# Designing a nanobody against a bacterial Baseplate J-like protein

A lysine stood out at this site on a bacterial Baseplate J-like protein: a positive charge on a helix, among hydrophobic neighbors and beside an exposed strand. Nothing here was measured in a laboratory: structures and outcomes alike were computed.

The target sequence was: MMRTCARSPIASSCKRPKITRYGIDATLFLYPGPEVAPILTEAKQRLQNYVLTMRRLGRSIRRSGIIAALTVEGVERVEVAQPAADIVLDKTQAGYCTGVNITPGRADD

The starting binder, a nanobody, was: QVQLQESGGGLVQAGGSLRLSCAVSGITVYDSSHYWYRQAPGKQRELVAIINRSGHIYYADSAKGRFTISRDNTKNTVYLQMDNLKPEDTAVYYCNADENFDSYWGQGTQVTVSS

Here is the predicted structure of the unmutated complex.
Amino acid sequence: MMRTCARSPIASSCKRPKITRYGIDATLFLYPGPEVAPILTEAKQRLQNYVLTMRRLGRSIRRSGIIAALTVEGVERVEVAQPAADIVLDKTQAGYCTGVNITPGRADD
Amino acid sequence: QVQLQESGGGLVQAGGSLRLSCAVSGITVYDSSHYWYRQAPGKQRELVAIINRSGHIYYADSAKGRFTISRDNTKNTVYLQMDNLKPEDTAVYYCNADENFDSYWGQGTQVTVSS
């Protein structure tokens, strides 16, 4: 029992991971006509799945990943205001999403 | 514990106005996105309006130009001002709040618009 990680089977557990907090602020530009509520619900669910999947050591948060998660049927395009750049994380770091702001917009605006 | 309570519904003549209130406790209205939905008998629940955390607002086509969503941080309350009401606006109106991925709902308030 001489080392700080003697009881852990995983070497990375010898140190506390560094938590990098981030928020997501995005606009979904929707095609005309479709019901907004189902589109928004699906997009939020897929984003939640992405965020939880990426809550692991060494999982960088990519703006392209956020866009892909939010691009459900009925969405023409997604603009991501936050994070303003990819959040690059090494194996000692993990991301933690502290806030989500998803706003619908019209594609012809 | 988060609670949302709607009030301000009732019976009104066509062309009239009502103001719905959604009193919020347990979270701050400026830290959440807020929604008004409605559900008429025999119909699916539909989105009426959104005011997001940043203050951006969205209206469904059925509400645009007649309804106004707003919020008051001092009272921690979200409002829906409904003007020029029509019989097709008759429904139970629900307020809803998202804090991150947690979703909270009120019990609903009945709005009845007679012709």

Numbering ran sequentially along each chain, without an antibody scheme. In the starting model, that lysine, target Lys44, formed a salt bridge with binder Asp98 and a hydrogen bond with binder Tyr35. The binder's CDR2 loop lay along target residues Asn101 to Pro104, while its CDR3 set Phe101 against target Leu47, Gln48, Val51 and Val100. Each variant was made by substituting residues in the running best, the leading binder at that point.

1. The interaction made by the Ser32Thr+His56Arg+Asn100Leu variant was predicted to gain strength over the starting design. In CDR2, His56 had only grazed target Thr103, whereas arginine rested against it, formed a salt bridge with target Asp25 and hydrogen-bonded to target Thr27. In CDR3, Leu100 traded a hydrogen bond to the target's Gly99 backbone for packing against target Cys97, Gly99 and Val100. Position 32, in CDR1, made no lasting contact either way. Charge pairing and added packing were both plausible contributors, and all three substitutions were carried forward.

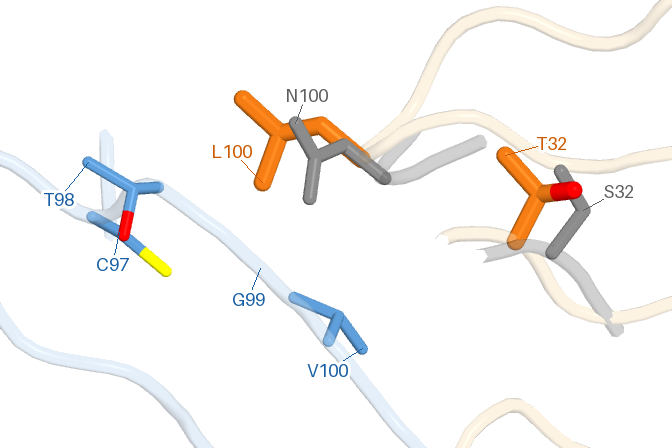
Asn100Leu and Ser32Thr are shown with target Cys97 to Val100, old side chains in gray, new ones in orange and target residues in blue. Each close-up shows one of several predicted models, with close polar atoms joined by dashes; the text counts only contacts that most of the models share.

2. The predicted binding outcome for Asn52Leu+Arg53Leu, against the running best, was a large loss. Both CDR2 residues had touched target Asn101. Asn52 had also hydrogen-bonded to target Thr103 and the Ile102 backbone, and the backbone of Arg53 to target Asn101. The variant could not be placed reliably on the target, so its contacts were unknown. Leucine's side chain cannot form hydrogen bonds, which may have mattered beside this polar strand.

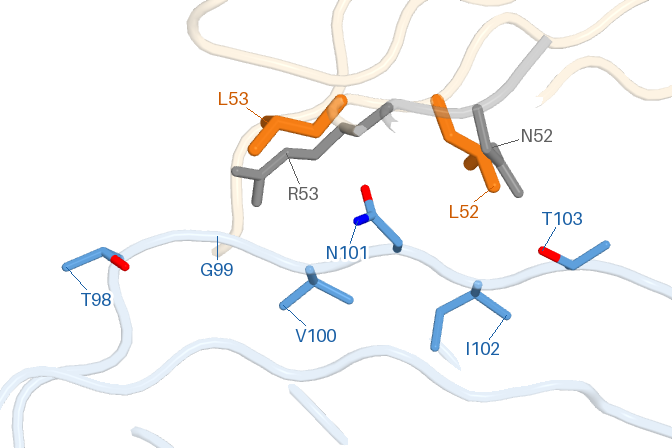
Asn52Leu and Arg53Leu are shown with target Thr98 to Thr103.

3. In the Ser33Gln+Ser54Asn variant, modelled recognition of the target improved over the running best. Both serines had made only glancing contact. The longer Gln33, in CDR1, hydrogen-bonded to the backbone of target Ile102, and Asn54, in CDR2, to target Asp25, although framework Leu47 lost its packing against target Val36. Extra reach probably turned near misses into useful bonds. Both substitutions were kept.

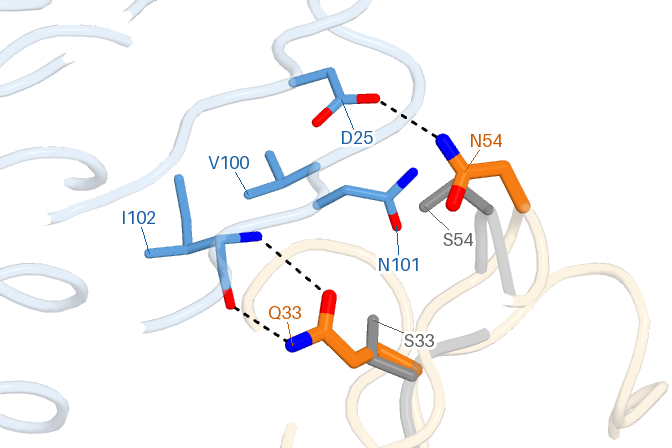
Ser33Gln and Ser54Asn appear beside target Asp25, Val100, Asn101 and Ile102.

4. The Tyr35Phe+Tyr58Met variant was predicted to be about as good a binder as the running best. Lacking the hydroxyl, CDR1's Phe35 gave up the bond to target Lys44 and leaned on target Leu40. CDR2's Met58 retained target Pro104 but let go of Val36 and Arg106. Elsewhere, hydrogen bonds to target Asp25 and Thr27 disappeared, while new packing appeared against target Glu35, Ala37 and Asn101. These changes may have cancelled out, and the variant was not adopted.

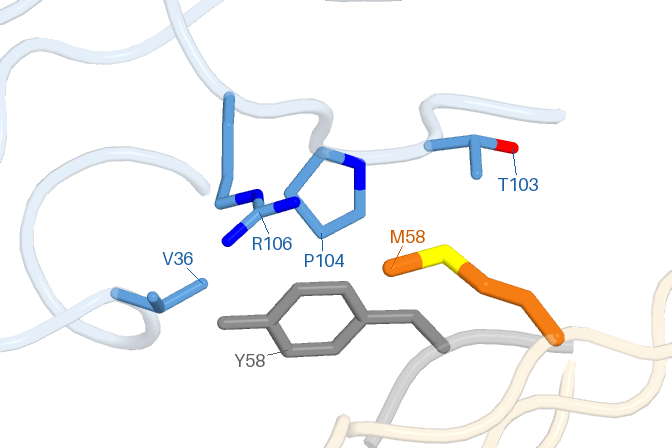
Tyr58Met is shown with target Val36, Thr103, Pro104 and Arg106.

5. With Tyr30Ala+Arg53Ser, computed target engagement improved relative to the running best. Arg53 had lain against target Gly99 and Asn101. Serine gave up that packing, kept the backbone hydrogen bond to target Asn101 and added one through its side chain. Position 30, in CDR1, had no persistent contact before or after. A small hydroxyl group perhaps suited the strand better, although the substitutions were not tested separately. Both entered the running best.

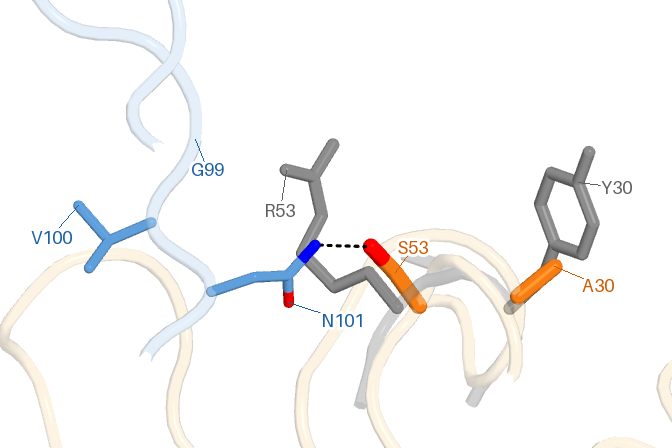
Arg53Ser and Tyr30Ala are shown with target Gly99, Val100 and Asn101.

6. The predicted effect of Asn52Asp+Leu100Asn on binding was detrimental. Asp52 preserved the contacts with target Asn101 and Thr103 but brought a negative charge near target Asp25. Asn100 replaced packing across target Cys97, Thr98 and Gly99 with a hydrogen bond to the Cys97 backbone. Binder Tyr59 and Asp61 also lost their bonds to target Arg106. Repulsion, lost packing or both could have been responsible, and the running best stood.

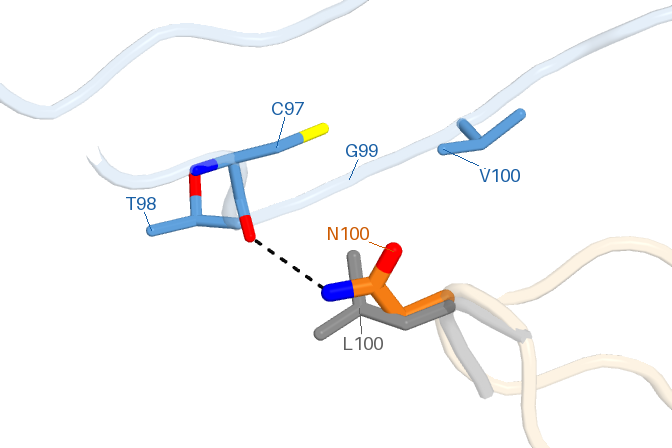
Leu100Asn appears beside target Cys97 to Val100.

7. The interaction made by the Tyr35Asp+Leu100Gln variant was predicted to lose much of its strength against the running best. Despite its complementary charge, the short Asp35 scarcely reached target Lys44, to which tyrosine had hydrogen-bonded. Gln100 bonded to the target's Cys97 backbone and touched Thr98, but covered less of that stretch than leucine. Contacts with target Thr103 and Arg106 were lost too. The polar replacements apparently could not make up for the ring and the hydrophobic packing.

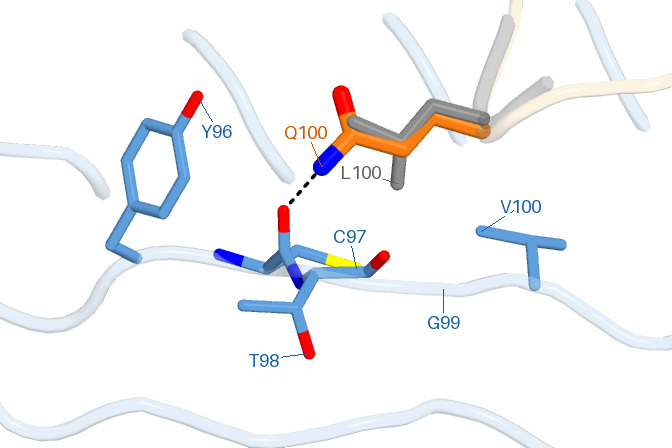
Leu100Gln is shown with target Tyr96 to Val100.

8. For Ser53Gln+Arg56Lys+Asp98Asn, the computed binding outcome was a loss against the running best. Gln53 touched target Asn101 without serine's hydrogen bonds. Lys56 kept the salt bridge to target Asp25 and the packing against Thr103, but lacked arginine's bond to target Thr27. In CDR3, neutral Asn98 gave up the salt bridge to target Lys44. Each substitution removed a polar interaction, so any of them might have contributed.

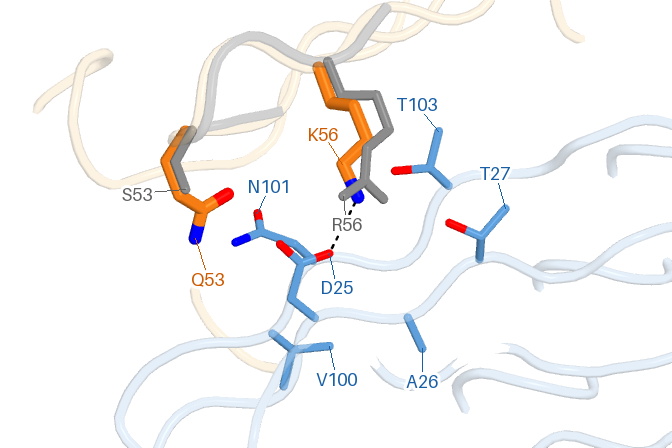
Arg56Lys and Ser53Gln appear with target Asp25, Thr27, Asn101 and Thr103.

9. In the Ser53Thr+Leu100Gly variant, predicted recognition was poorer than in the running best. Thr53 retained serine's hydrogen bonds to target Asn101 and added packing there. Gly100 abandoned target Cys97, Thr98 and Gly99 and merely brushed Val100. Removing the leucine side chain, and perhaps loosening CDR3, seemed the likelier cause, though threonine could not be excluded.

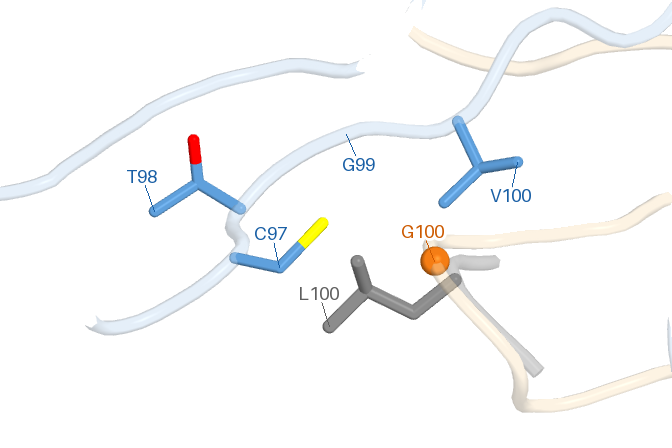
Leu100Gly is shown with target Cys97 to Val100.

10. The Tyr35Leu+Tyr58Asn+Phe101Trp variant was modelled as a worse binder than the running best. Leu35 lost the bond to target Lys44 and only skimmed Leu40, while Asn58 shifted from target Val36 and Pro104 to Thr103. Trp101 met the same target residues as phenylalanine. The framework gained some packing, but binder Asn54 and Arg56 lost hydrogen bonds. Removing the two tyrosines may have cost more than the new contacts returned.

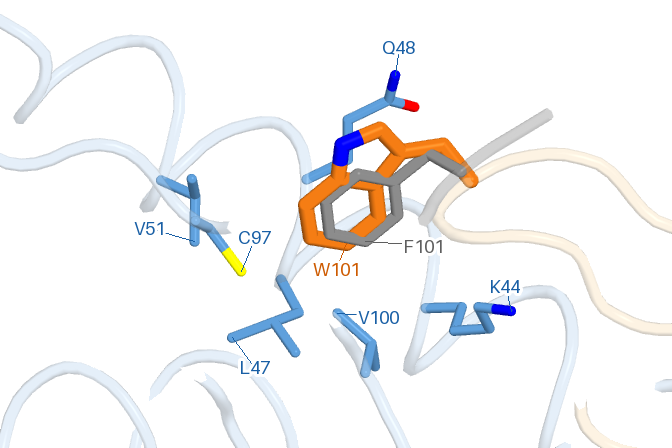
Phe101Trp appears among target Lys44, Leu47, Gln48, Val51, Cys97 and Val100.

11. With Tyr59Arg+Asp98Trp, predicted target engagement was reduced relative to the running best. In CDR2, Tyr59 had hydrogen-bonded through its backbone to target Arg106, whereas Arg59 held no stable contact. Trp98 lay against target Lys44 but could not pair with its charge. Binder Gln33 picked up a hydrogen bond to that lysine, apparently too little compensation.

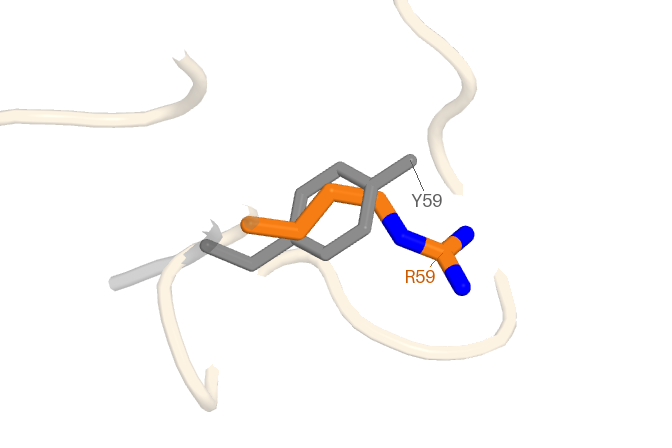
Tyr59Arg is shown with no target residue near enough to be drawn.

12. The computed effect of Tyr58Asn+Asp98Glu on binding was strongly detrimental. Asn58 left target Val36, but lay against target Thr103 and Pro104 and bonded to the latter's backbone. Glu98 kept the salt bridge to target Lys44 and added packing. Elsewhere, binder Arg56 parted from target Thr103, and binder Tyr59 from target Arg106. These modest changes did not readily explain so large a loss.

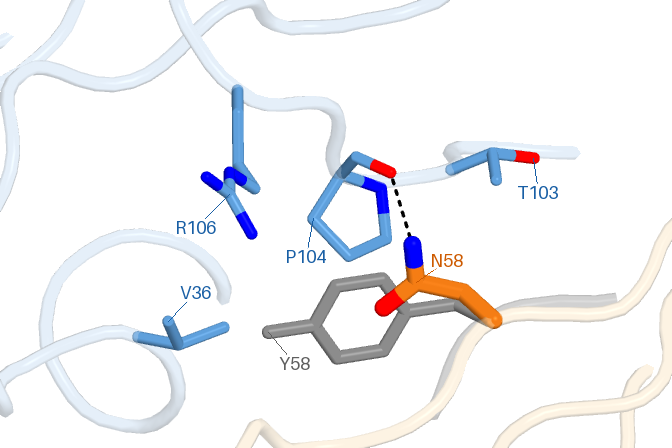
Tyr58Asn appears beside target Val36, Thr103, Pro104 and Arg106.

13. The interaction made by the Asp31Asn+Asn52Asp+Leu100Asn variant was expected to lose strength against the running best. Position 31, in CDR1, had no regular partner in either form, and Asp52 maintained the contacts with target Asn101 and Thr103. Asn100 exchanged leucine's packing for a hydrogen bond, this time to the backbone of target Gly99. As in variant 6, such a bond seemed a poor substitute, but Asn52Asp was present both times and might have shared the blame.

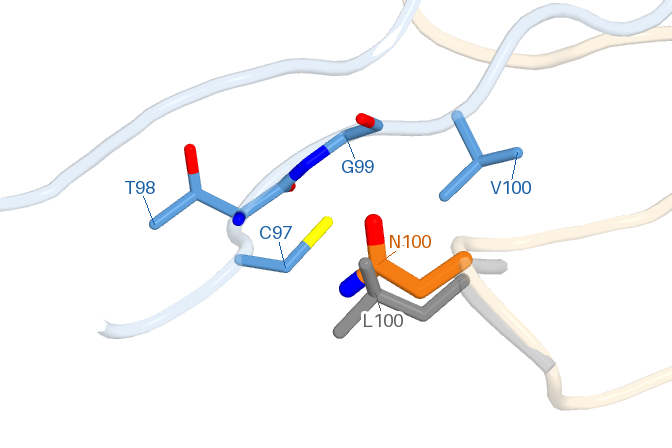
Leu100Asn is shown with target Cys97 to Val100.

14. For Tyr35Glu+Asn54Tyr+Leu100Phe, the predicted binding outcome was a heavy loss against the running best. Glu35 replaced tyrosine's hydrogen bond with a salt bridge to target Lys44. Tyr54 swapped its position's bond to target Asp25 for packing against target Asp25, Gln82 and Asn101, and Phe100 touched only target Cys97. Binder Asn52 gained a bond to target Asp25, while binder Arg56 lost its bond to target Thr27. Poorer shape matching may have outweighed the new charge pair.

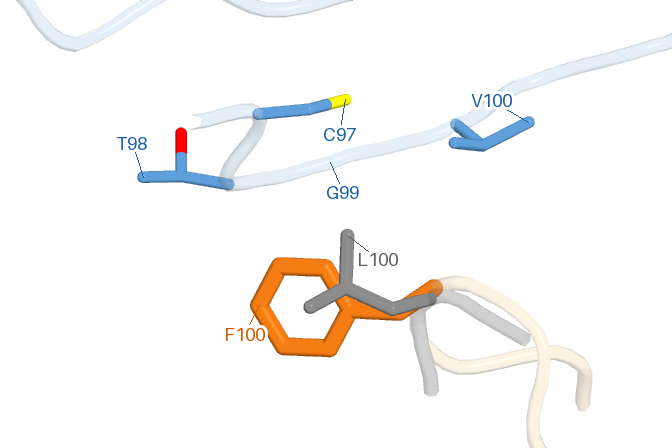
Leu100Phe appears beside target Cys97 to Val100.

15. In the Asn52Tyr+Tyr59Pro variant, modelled recognition was far poorer than in the running best. Tyr52 still contacted target Asn101 and Thr103, but its neighbors Ser53 and Asn54 lost their hydrogen bonds to target Asn101 and Asp25. Pro59 lacked tyrosine's backbone bond to target Arg106. A bulky ring and a constrained backbone plausibly disturbed the seating of CDR2.

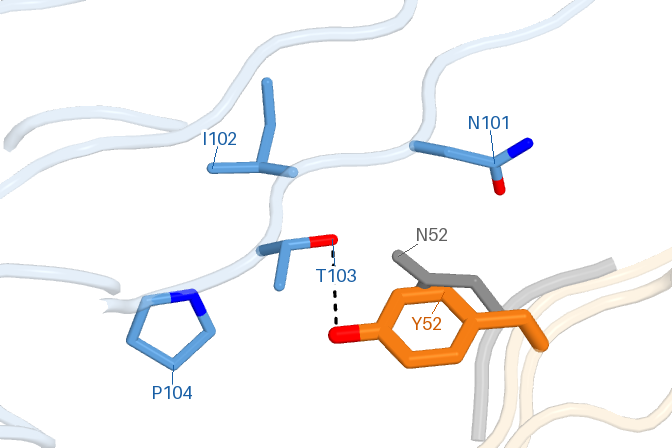
Asn52Tyr is shown with target Asn101 to Pro104.

16. The Ile50Phe+Arg56Gly+Phe101Trp variant was predicted to be a much worse binder than the running best. In CDR2, Phe50 kept isoleucine's contact with target Pro104 and added Thr103, while Trp101 again retained phenylalanine's partners. Gly56 lost all of arginine's interactions with target Asp25, Thr27 and Thr103. That was the most visible explanation, although the larger rings might also have fitted poorly.

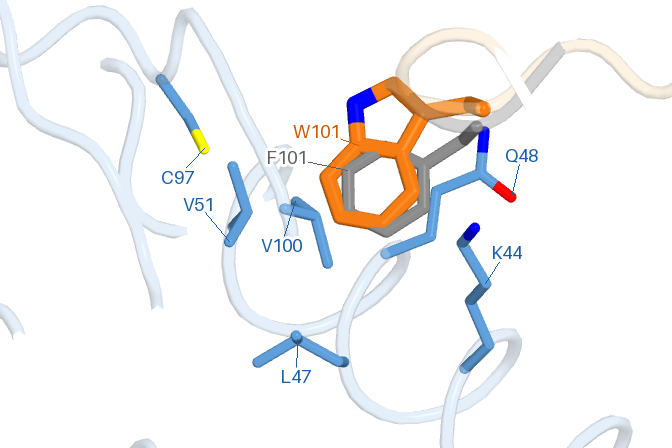
Phe101Trp is shown with target Lys44, Leu47, Gln48, Val51, Cys97 and Val100.

17. The predicted effect of Tyr58Glu+Tyr59Phe+Phe101Tyr on binding was severely detrimental. Glu58 left target Val36 and Pro104 for Thr103, and Phe59 lost the backbone bond to target Arg106. Tyr101 hydrogen-bonded to target Gln48 and Arg55 and reached Leu52, but no longer rested on target Leu47 or Val100. Its hydroxyl may have drawn the ring away from that hydrophobic patch, compounding the losses in CDR2.

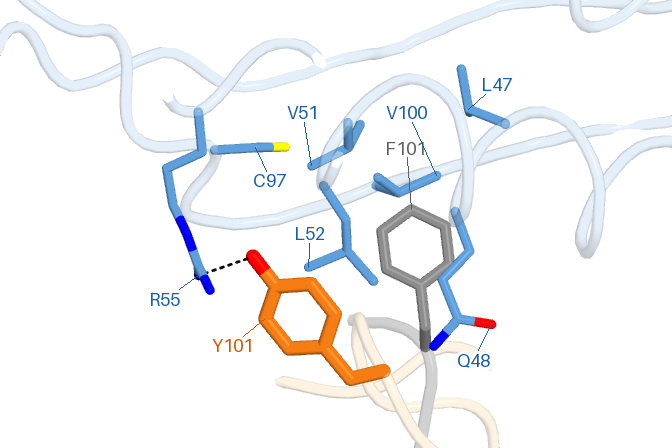
Phe101Tyr appears among target Leu47, Gln48, Val51, Leu52, Arg55 and Val100.

The best design overall was variant 5, which carried Tyr30Ala+Ser32Thr+Ser33Gln+Arg53Ser+Ser54Asn+His56Arg+Asn100Leu. Its interface was modelled with confidence, and it was predicted to bind far better than the start.

Its sequence was: QVQLQESGGGLVQAGGSLRLSCAVSGITVADTQHYWYRQAPGKQRELVAIINSNGRIYYADSAKGRFTISRDNTKNTVYLQMDNLKPEDTAVYYCNADELFDSYWGQGTQVTVSS

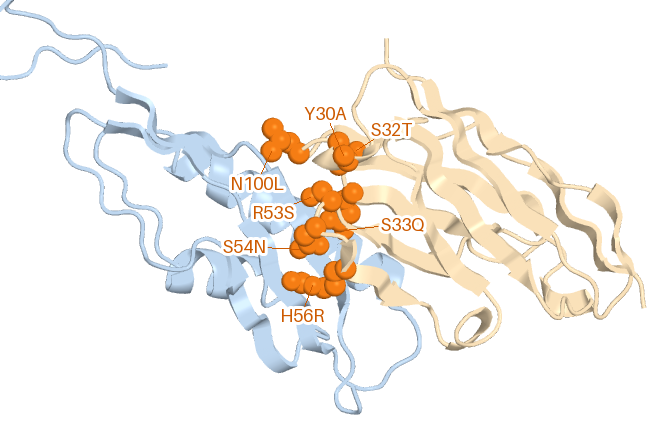
The whole final complex is shown with the target in pale blue, the binder in pale orange and side chains that differ from the start as orange spheres.

So what did this target want from a binder? Because substitutions always came in groups, the preferences at single positions remained inferences. Along the target's strands, the predictions favored well-fitted polar side chains: Gln33 for the backbone of target Ile102, Asn52 and a small Ser53 for target Asn101 and Thr103, and Asn54 with a positive Arg56 for target Asp25. At target Lys44, they favored binder Asp98 and an aromatic ring at position 35, whose hydroxyl appeared dispensable.

For packing, they favored binder Leu100 across target Cys97 to Gly99, binder Phe101 against target Leu47, Val51 and Val100, and binder Ile50 and Tyr58 at target Pro104, with methionine tolerated at 58 in one variant. The binder's Tyr59 backbone and Asp61 held target Arg106.

The predictions went against variants that replaced binder Asn52, Arg56, Tyr59 or Asp98, put an acid or leucine at 35, put asparagine or glutamate at 58, enlarged Phe101, or exchanged Leu100 for an amide, glycine or phenylalanine. Above all, they favored adding polar bonds while keeping the hydrophobic packing at binder positions 58, 100 and 101.